Antibody swaps against UDP-N-acetylglucosamine 2-epimerase

The starting design is an antibody Fv that meets its target with loops from both the heavy and light chains. The target is UDP-N-acetylglucosamine 2-epimerase from a hydrothermal vent metagenome, possibly just one domain of it.

Starting design: VH: QVQLVESGGGLVKPGGSLRLSCVSSGFDFHLYYMSWVRQAPGGGLEWVANIEPSGSTIYYVDSVKGRFTSSRDNTKNSLFLQLNSLRAEDTGIYYCTRESLALYNWGQGTLVTVSS VL: DVVLTQSPLSLPVILGQPASISCRSSQSLLNKYGQTHLNWFQQRPGQSPRRLIYKVSTRDSGVPERFSGSGSGTDFTLEISRVEAEDVGIYYCMQTTQDKYTFGQGTKVEIK

Target: MLGPVRQEVLSGYSNKSKFDKLNTKLKYFEDTQIVDDDYVQAATFSNTCRSKGVQGSHIDFLICAVAFRLKSEIFTTDNDFSYYEKHIPIQLFKM

Modelled complex:
């Protein structure tokens, strides 16, 4: 069974494209409530990855935090998540 | 190598108190949910408490609410369980556990005996 | 709260033969996200428990292929395809679908 968190992420967008990309990512959360602890955990994940030289967006780490709380795999085509997986307790779906 | 080492168990009379500690190593403690699980004489397992990575939200089994308090110190990689108003049915081996989707680790446990 | 009932509570087995343990939940373990968090643990004599199976059927790292999990909803099974001497111990199912985790009462596996 695939996890409830699923995301496609595209790189190289303009500022308008970044807004559209953010809106698309936020739709992956429409069936779940983000709780206050998710924001805290996302910041912790971001800081942990940054300490290892890995940067990511706030929305990426929020996706990670929600998936972590829900015990869900993350389904994504964004290679950045494979770098996060090395340092924080997420699991990517692998076909 | 992931290690979870519990301590603080002992023999105590009913109504007494103990403070259990779990010191961890080999992983980034502050990223994980942690739990206390106890094992009664005769083998039964019971989840006791679960504490979120930040320490802000803690869940307890109903039989210990108001008597037990869990906490964590992420700067010392340590999990704690304060046991108050102990009863004979609290006797058992207390394990700390680390959880994520792909991981579930147990310590070796510390024995708590509540007997008059 | 979710009650898990294991059957049998005592399971004498013959080396090299299959063995099967049932776990029945008082309510469905399928959450609204389509996930079922039913786990199986093994506790060998004198040791802490270790996880064998999570998400009903996924083997934990390092767990031999002779262990398999199956089931859905309220009915779950752990199977050992060919029992070995080191499989002696107590086996527990555990649900982590709900915020309050609960265990089955355990099944003691012994060699006949």
């Amino acid at each position: 069974m695939l996890g409830p968190v699923r995301q496609e992420v595209l790189s190289g967008y303009s500022n308008k494209s970044k807004f559209d990309k953010l809106n698309t990512k936020l739709k992956y959360f429409e069936d779940t409530q983000i709780v206050d602890d998710d924001y805290v955990q996302a910041a912790t994940f971001s800081n942990t990855c940054r300490s290892k030289g890995v940067q990511g967006s706030h929305i990426d780490f929020l996706i990670c935090a929600v998936a972590f709380r829900l015990k869900s795999e993350i389904f994504t085509t964004d290679n950045d998540f494979s770098y996060y997986e090395k340092h924080i307790p997420i699991q990517l779906f692998k076909m | 190598q992931v290690q979870l080492v519990e301590s603080g168990g002992g023999l105590v009379k009913p109504g007494g108190s103990l403070r259990l500690s779990c010191v961890s190593s080999g992983f980034d403690f502050h990223l994980y949910y942690m739990s206390w699980v106890r094992q009664a004489p005769g083998g039964g397992l019971e989840w006791v408490a679960n504490i979120e990575p930040s320490g802000s939200t803690i869940y307890y089994v109903d039989s210990v609410k108001g008597r037990f308090t869990s906490s964590r110190d992420n700067t010392k990689n340590s999990l704690f369980l304060q046991l108050n108003s102990l009863r004979a049915e609290d006797t058992g081996i207390y394990y700390c556990t680390r959880e994520s989707l792909a991981l579930y680790n147990w310590g070796q446990g510390t024995l708590v005996t509540v007997s008059s | 709260d979710v009650v898990l009932t294991q059957s049998p509570l005592s399971l004498p087995v013959i080396l090299g033969q299959p063995a099967s343990i049932s776990c029945r939940s008082s309510q469905s373990l399928l959450n609204k996200y389509g996930q079922t968090h039913l786990n199986w643990f093994q506790q060998r004599p004198g040791q802490s428990p270790r996880r064998l199976i999570y998400k009903v059927s996924t083997r934990d790292s390092g767990v031999p292929e002779r262990f398999s999990g199956s089931g859905s909803g309220t009915d779950f099974t752990l199977e050992i395809s060919r029992v070995e001497a080191e499989d002696v111990g107590i086996y527990y199912c555990m649900q982590t679908t709900q915020d309050k985790y609960t265990f089955g009462q355990g099944t003691k596996v012994e060699i006949k």

Binder residues carry H: or L: for the heavy or light chain, and target residues have no prefix. Numbering runs sequentially along each chain, not by an antibody scheme. All structures, and all judgments of whether binding rises, falls or holds, are computed rather than measured.

In CDR-H1, H:L31, H:Y32 and H:Y33 lie across a hydrophobic patch formed by F45, F68 and P89. CDR-H2 faces the helical residues D37 and Q41. CDR-H3 and the light chain gather around the stretch from L70 to E73, where H:E99 forms a salt bridge with K71. Each mutant is made from the best design so far, called the parent sequence, and compared with it.

H:L101D puts aspartate in place of a CDR-H3 leucine that rests against K71, S72 and Q91. If built, would this mutant beat the starting design? Probably not; it is predicted to fall far short and is dropped. No reliable bound structure emerges. Although K71 offers an opposite charge, the site may need nonpolar bulk, and nearby E73 could repel an acid.

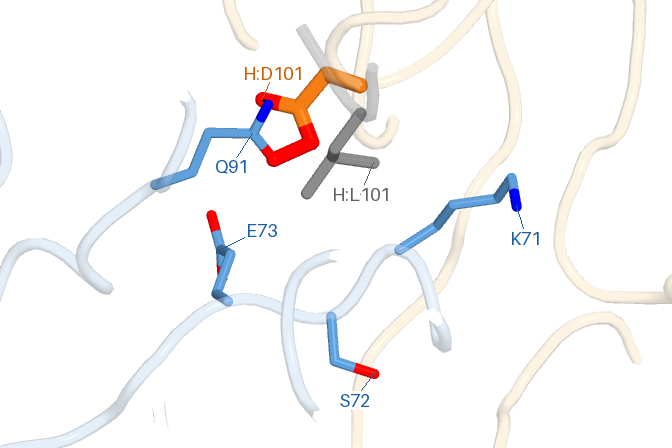
H:L101D is shown with K71, S72, E73 and Q91, with the old side chain gray, the new one orange and target residues blue. Only one of the repeated predictions is pictured each time, with dashes for its possible hydrogen bonds; the text counts only contacts that most of the models share.

H:Y32F removes the hydroxyl from a ring touching P89, while H:P53S replaces a CDR-H2 proline lying against Q41 and F68. Which binds more strongly, mutant or parent sequence? The mutant is predicted to, and both swaps are kept. H:F32 still touches P89, and H:S53 makes a hydrogen bond to Q41 that a proline side chain cannot. Elsewhere, H:A102 meets Q91 and L:H37 bonds to the L70 backbone. The added hydrogen bonds may help, but this pair alone cannot show which swap matters.

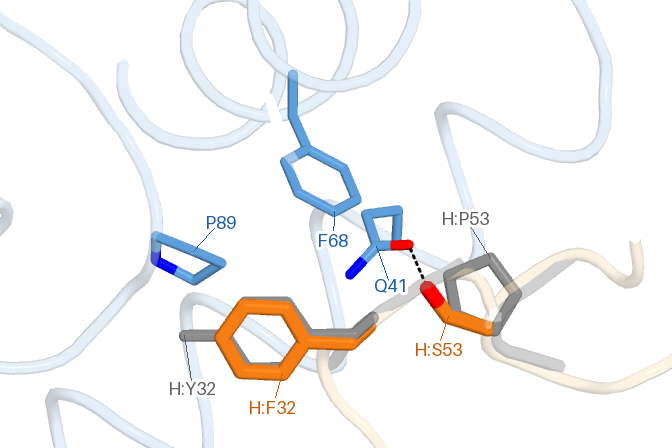
H:Y32F and H:P53S are shown with Q41, F68 and P89.

Suppose H:T57S trims a threonine that hydrogen-bonds to D37, and H:A102R extends the alanine touching Q91. What happens to binding? It is expected to improve, and this mutant becomes the parent sequence. H:S57 keeps the bond to D37, while H:R102 lies along Q91 and forms a salt bridge with E73. That charge pair is a plausible source of the gain, though neither swap is tested alone.

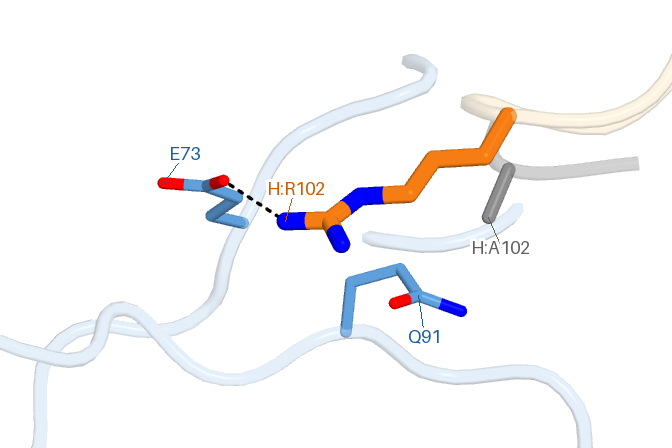
H:A102R is shown with E73 and Q91.

H:S57N alters the serine bonded to D37, and L:Y101L replaces a CDR-L3 tyrosine that now only grazes K71. Would adopting them improve the design? No, the prediction is a large setback, and neither is kept. H:N57 still bonds to D37 and also presses against it, while L:L101 has no lasting contact. CDR-L1 rearranges its contacts: L:K32 engages D31, and L:Y33 trades its packing against T32 and L70 and its bond to the Q33 backbone for a bond to T32. The lost tyrosine may have supported that loop, but the two swaps' effects cannot be separated.

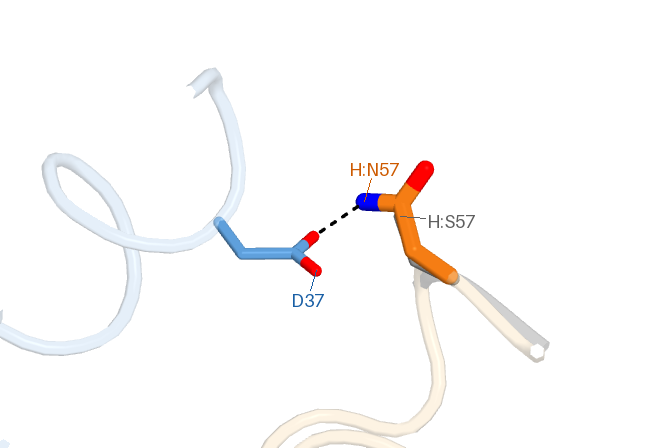
H:S57N is shown with D37.

L:Q35N shortens a CDR-L1 glutamine that hydrogen-bonds to the L70 backbone. Might this mutant bind any differently? Yes, poorer binding is expected, so glutamine stays. L:N35 bonds to S72 instead. With one less methylene, the amide probably cannot reach its former partner.

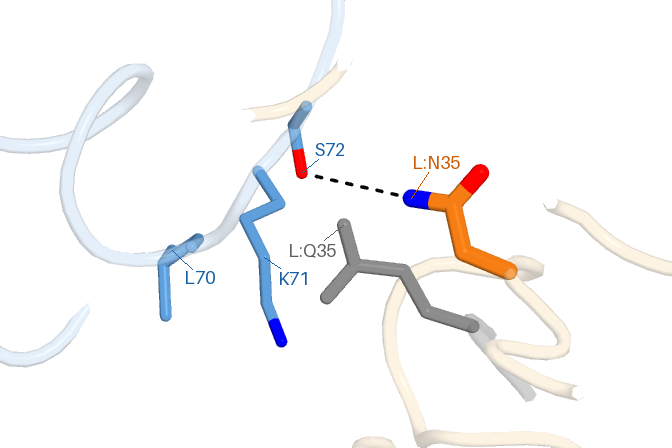
L:Q35N is shown with L70, K71 and S72.

H:F32Y restores the hydroxyl to a ring now seated against F68 and P89. Is affinity likely to be gained or lost? Neither; it is predicted to hold, and the parent sequence stands. Tyrosine makes the same contacts, which suggests that H:P53S supplied the earlier gain.

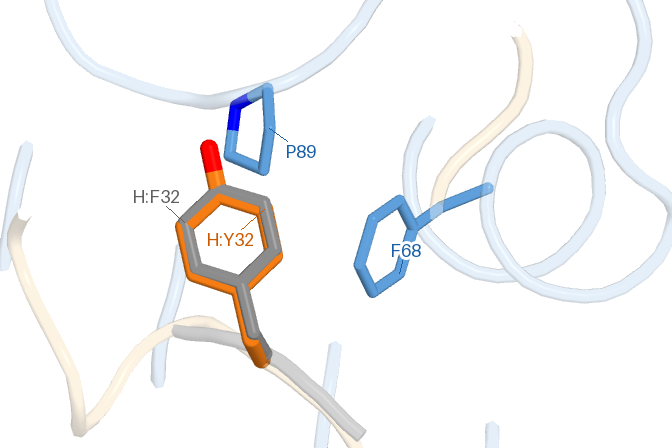
H:F32Y is shown with F68 and P89.

H:L31A cuts back a leucine that touches F45, T48 and P89 and bonds to Q41 through its backbone. Assuming this mutant were made, would it outdo the parent sequence? No, it is predicted to bind far more weakly and is set aside. It cannot be placed on the target with confidence. Alanine could still offer the backbone bond, so the likely loss is leucine's coverage of the hydrophobic patch.

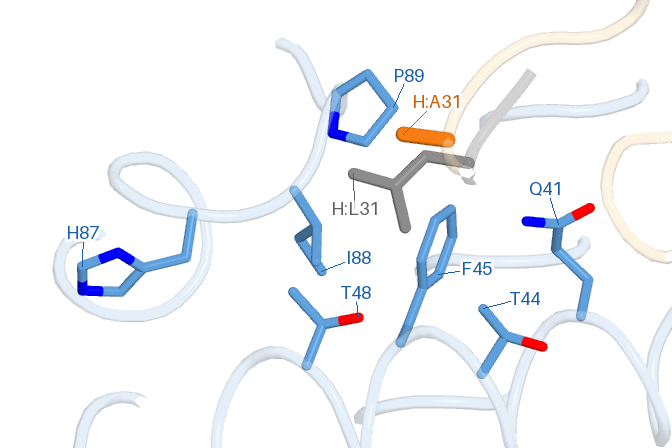
H:L31A, laid onto the earlier design's pose, is shown with Q41, F45, T48, P89 and their neighbors.

H:S57L puts a hydrocarbon side chain where serine bonds to D37. Which ranks as the stronger binder, serine or leucine? The parent sequence is computed to bind more strongly, so serine remains. H:L57 touches D37 without a hydrogen bond, and a new bond from L:K32 to Q33 does not appear to compensate. The carboxylate probably prefers a polar partner.

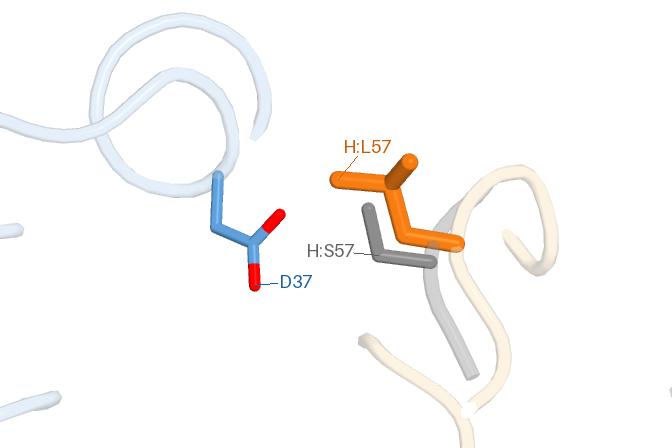
H:S57L is shown with D37.

Suppose L:T96K replaces a CDR-L3 threonine that bonds to K71 through both backbone and side chain, and L:Y101F alters the tyrosine brushing that same lysine. How does binding respond? It is predicted to weaken sharply, and both swaps are dropped. There is no trustworthy pose to inspect. A new lysine could crowd and repel K71, although the missing tyrosine hydroxyl may also count.

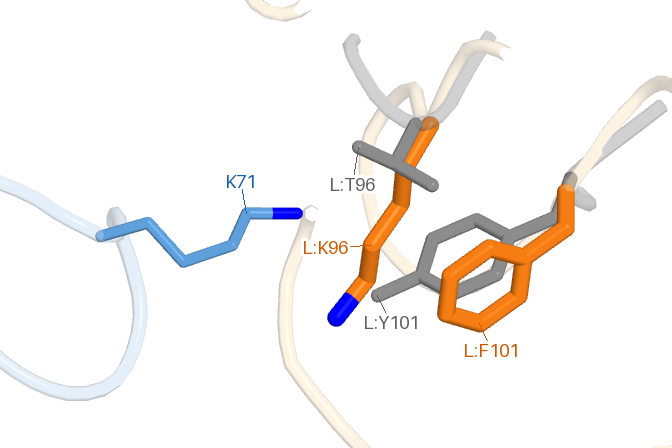
L:T96K and L:Y101F, laid onto the earlier design's pose, are shown with K71.

H:L101V shortens the leucine against K71 and Q91, and L:T96S takes a methyl from the threonine bonded twice to K71. Would this pair be a step forward? No, modelled binding is weaker, and the parent sequence is retained. H:V101 touches the same residues, but L:S96 keeps only the backbone bond. Threonine's methyl may orient its hydroxyl, or valine may fill the space less well.

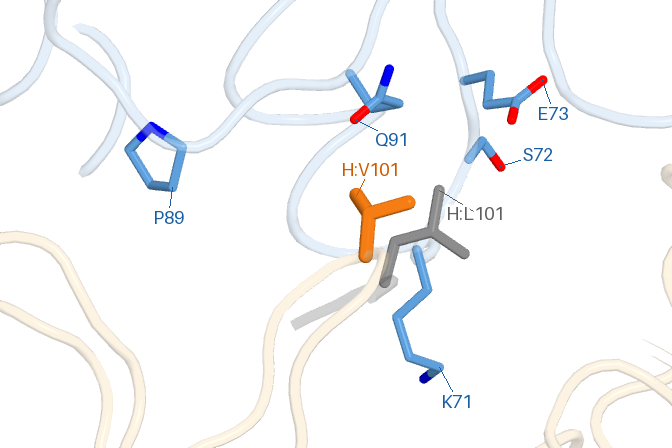
H:L101V is shown with K71, S72, E73, P89 and Q91.

H:E52R reverses the charge of a CDR-H2 residue lying against D37 and V40. Might this mutant bind any differently? Yes, better binding is expected, and it becomes the parent sequence. H:R52 touches D37 but no longer V40. No salt bridge is seen, so the likely benefit is relief from having two acids side by side.

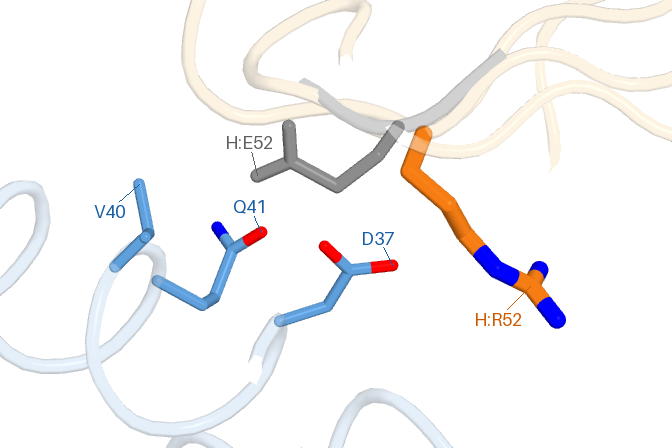
H:E52R is shown with D37, V40 and Q41.

H:F32L exchanges the ring against F68 and P89 for a branched side chain. Does the mutant stand to gain or lose affinity? It is predicted to lose, so phenylalanine stays. H:L32 has the same partners, leaving the result unexplained by contacts alone. A flat ring may simply fit them more closely.

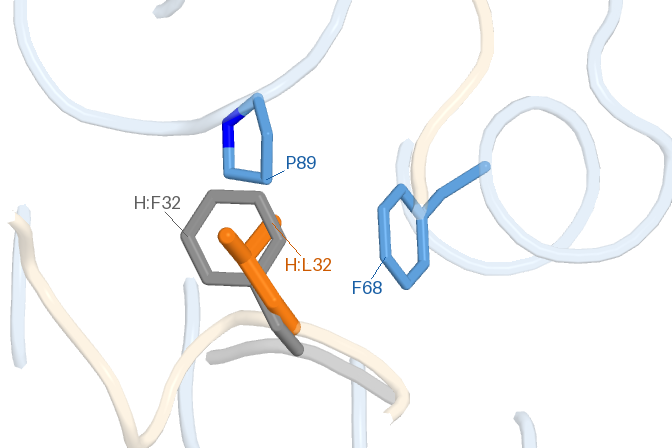
H:F32L is shown with F68 and P89.

H:F32Y comes up again at the ring touching F68 and P89, now with H:R52 present. Would it beat the parent sequence in this setting? Probably not; predicted binding is about even, and H:F32 is retained. Both contacts persist, so the hydroxyl again seems unimportant.

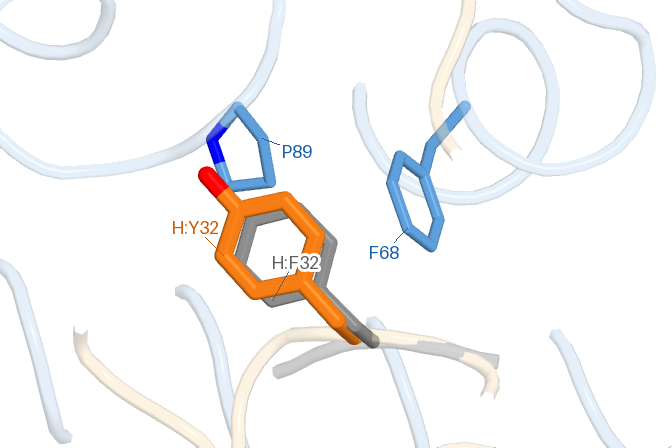
H:F32Y is shown with F68 and P89.

H:E99M removes the acid paired with K71, and L:Y33L replaces a ring resting on T32 and L70. Which holds the target more tightly, mutant or parent sequence? The parent sequence does, by a wide predicted margin, and it stays. H:M99 finds no stable contact, whereas L:L33 keeps both partners. H:R52 also comes up against the like-charged R69. The broken salt bridge is the leading suspect, though the other changes may contribute.

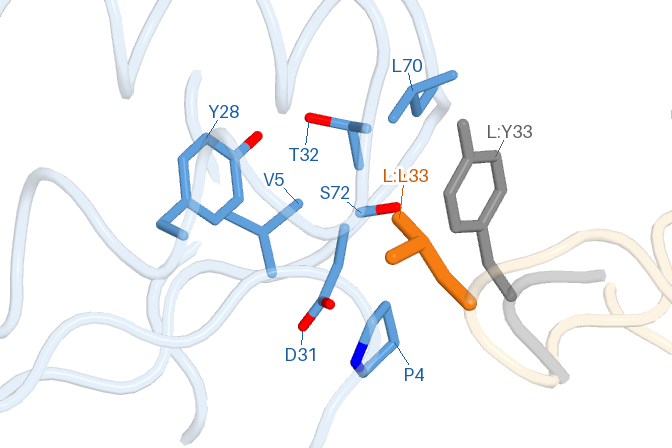
L:Y33L is shown with T32, L70 and surrounding target residues.

Suppose H:D28E lengthens a CDR-H1 acid that has no consistent contact with the target. What becomes of binding? Little change is predicted, and the swap is not taken up. H:E28 has no regular partner either, and it carries the same charge, which probably explains the tie.

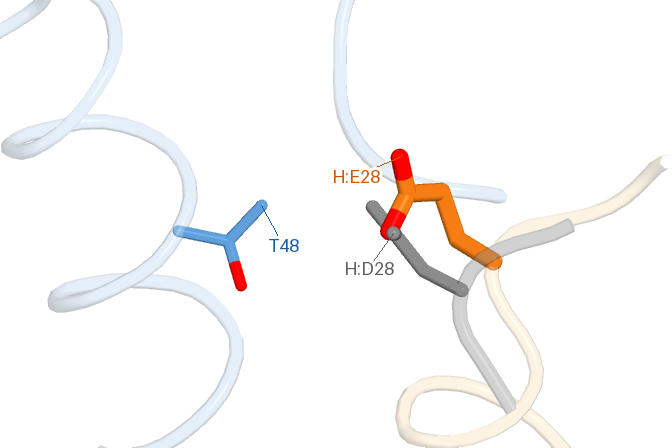
H:D28E is shown with T48.

H:H30P replaces a CDR-H1 histidine hydrogen-bonded to T48, and L:N31D adds a charge at a CDR-L1 position with no settled contact. Would switching to this mutant improve the design? No, it is a predicted setback, and neither swap is kept. H:P30 only skims T44, and L:D31 remains unengaged. H:F32 loses F68, H:R102 loses its salt bridge to E73, H:R52 meets R69, and L:Q35 settles against S72. Proline removes a hydrogen bond and may distort the loop, but its share of the loss is uncertain.

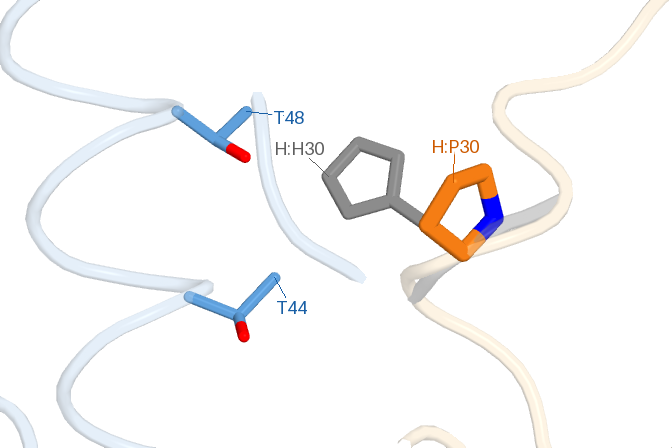
H:H30P is shown with T44 and T48.

The best design overall carries H:Y32F, H:E52R, H:P53S, H:T57S and H:A102R, with the light chain unchanged. It is predicted to bind far better than the starting design, and its interface is modelled with confidence.

Final design: VH: QVQLVESGGGLVKPGGSLRLSCVSSGFDFHLFYMSWVRQAPGGGLEWVANIRSSGSSIYYVDSVKGRFTSSRDNTKNSLFLQLNSLRAEDTGIYYCTRESLRLYNWGQGTLVTVSS VL: DVVLTQSPLSLPVILGQPASISCRSSQSLLNKYGQTHLNWFQQRPGQSPRRLIYKVSTRDSGVPERFSGSGSGTDFTLEISRVEAEDVGIYYCMQTTQDKYTFGQGTKVEIK

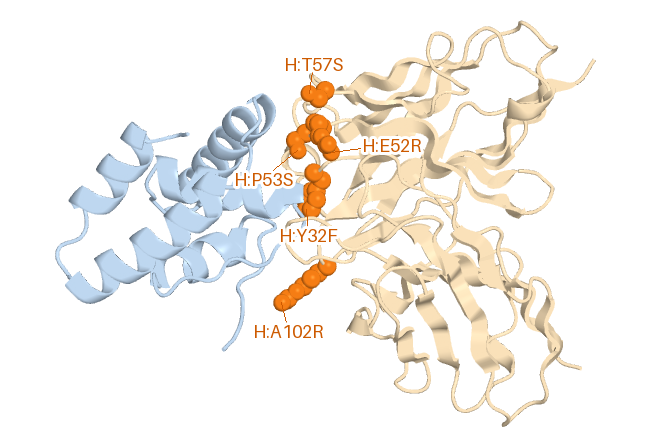
The final complex is shown with the target pale blue, the binder pale orange and the side chains that differ from the start as orange spheres.

On the hydrophobic patch of F45, F68 and P89, the predictions favor leucine's bulk at H:31 and an aromatic ring, either phenylalanine or tyrosine, at H:32. Along the helix bearing D37, Q41 and T48, they favor polar partners: serines at H:53 and H:57, arginine over glutamate at H:52, and probably histidine at H:30.

Around K71, they favor leucine at H:101 and a glutamine at L:35 long enough to reach the L70 backbone. Paired swaps also point, less certainly, to an acid at H:99 and threonine at L:96 for K71, arginine at H:102 for E73, and tyrosine at L:101. They argue against shrinking the hydrophobic side chains, leaving D37 with a nonpolar residue at H:57, or placing like charges beside D37, K71 or E73.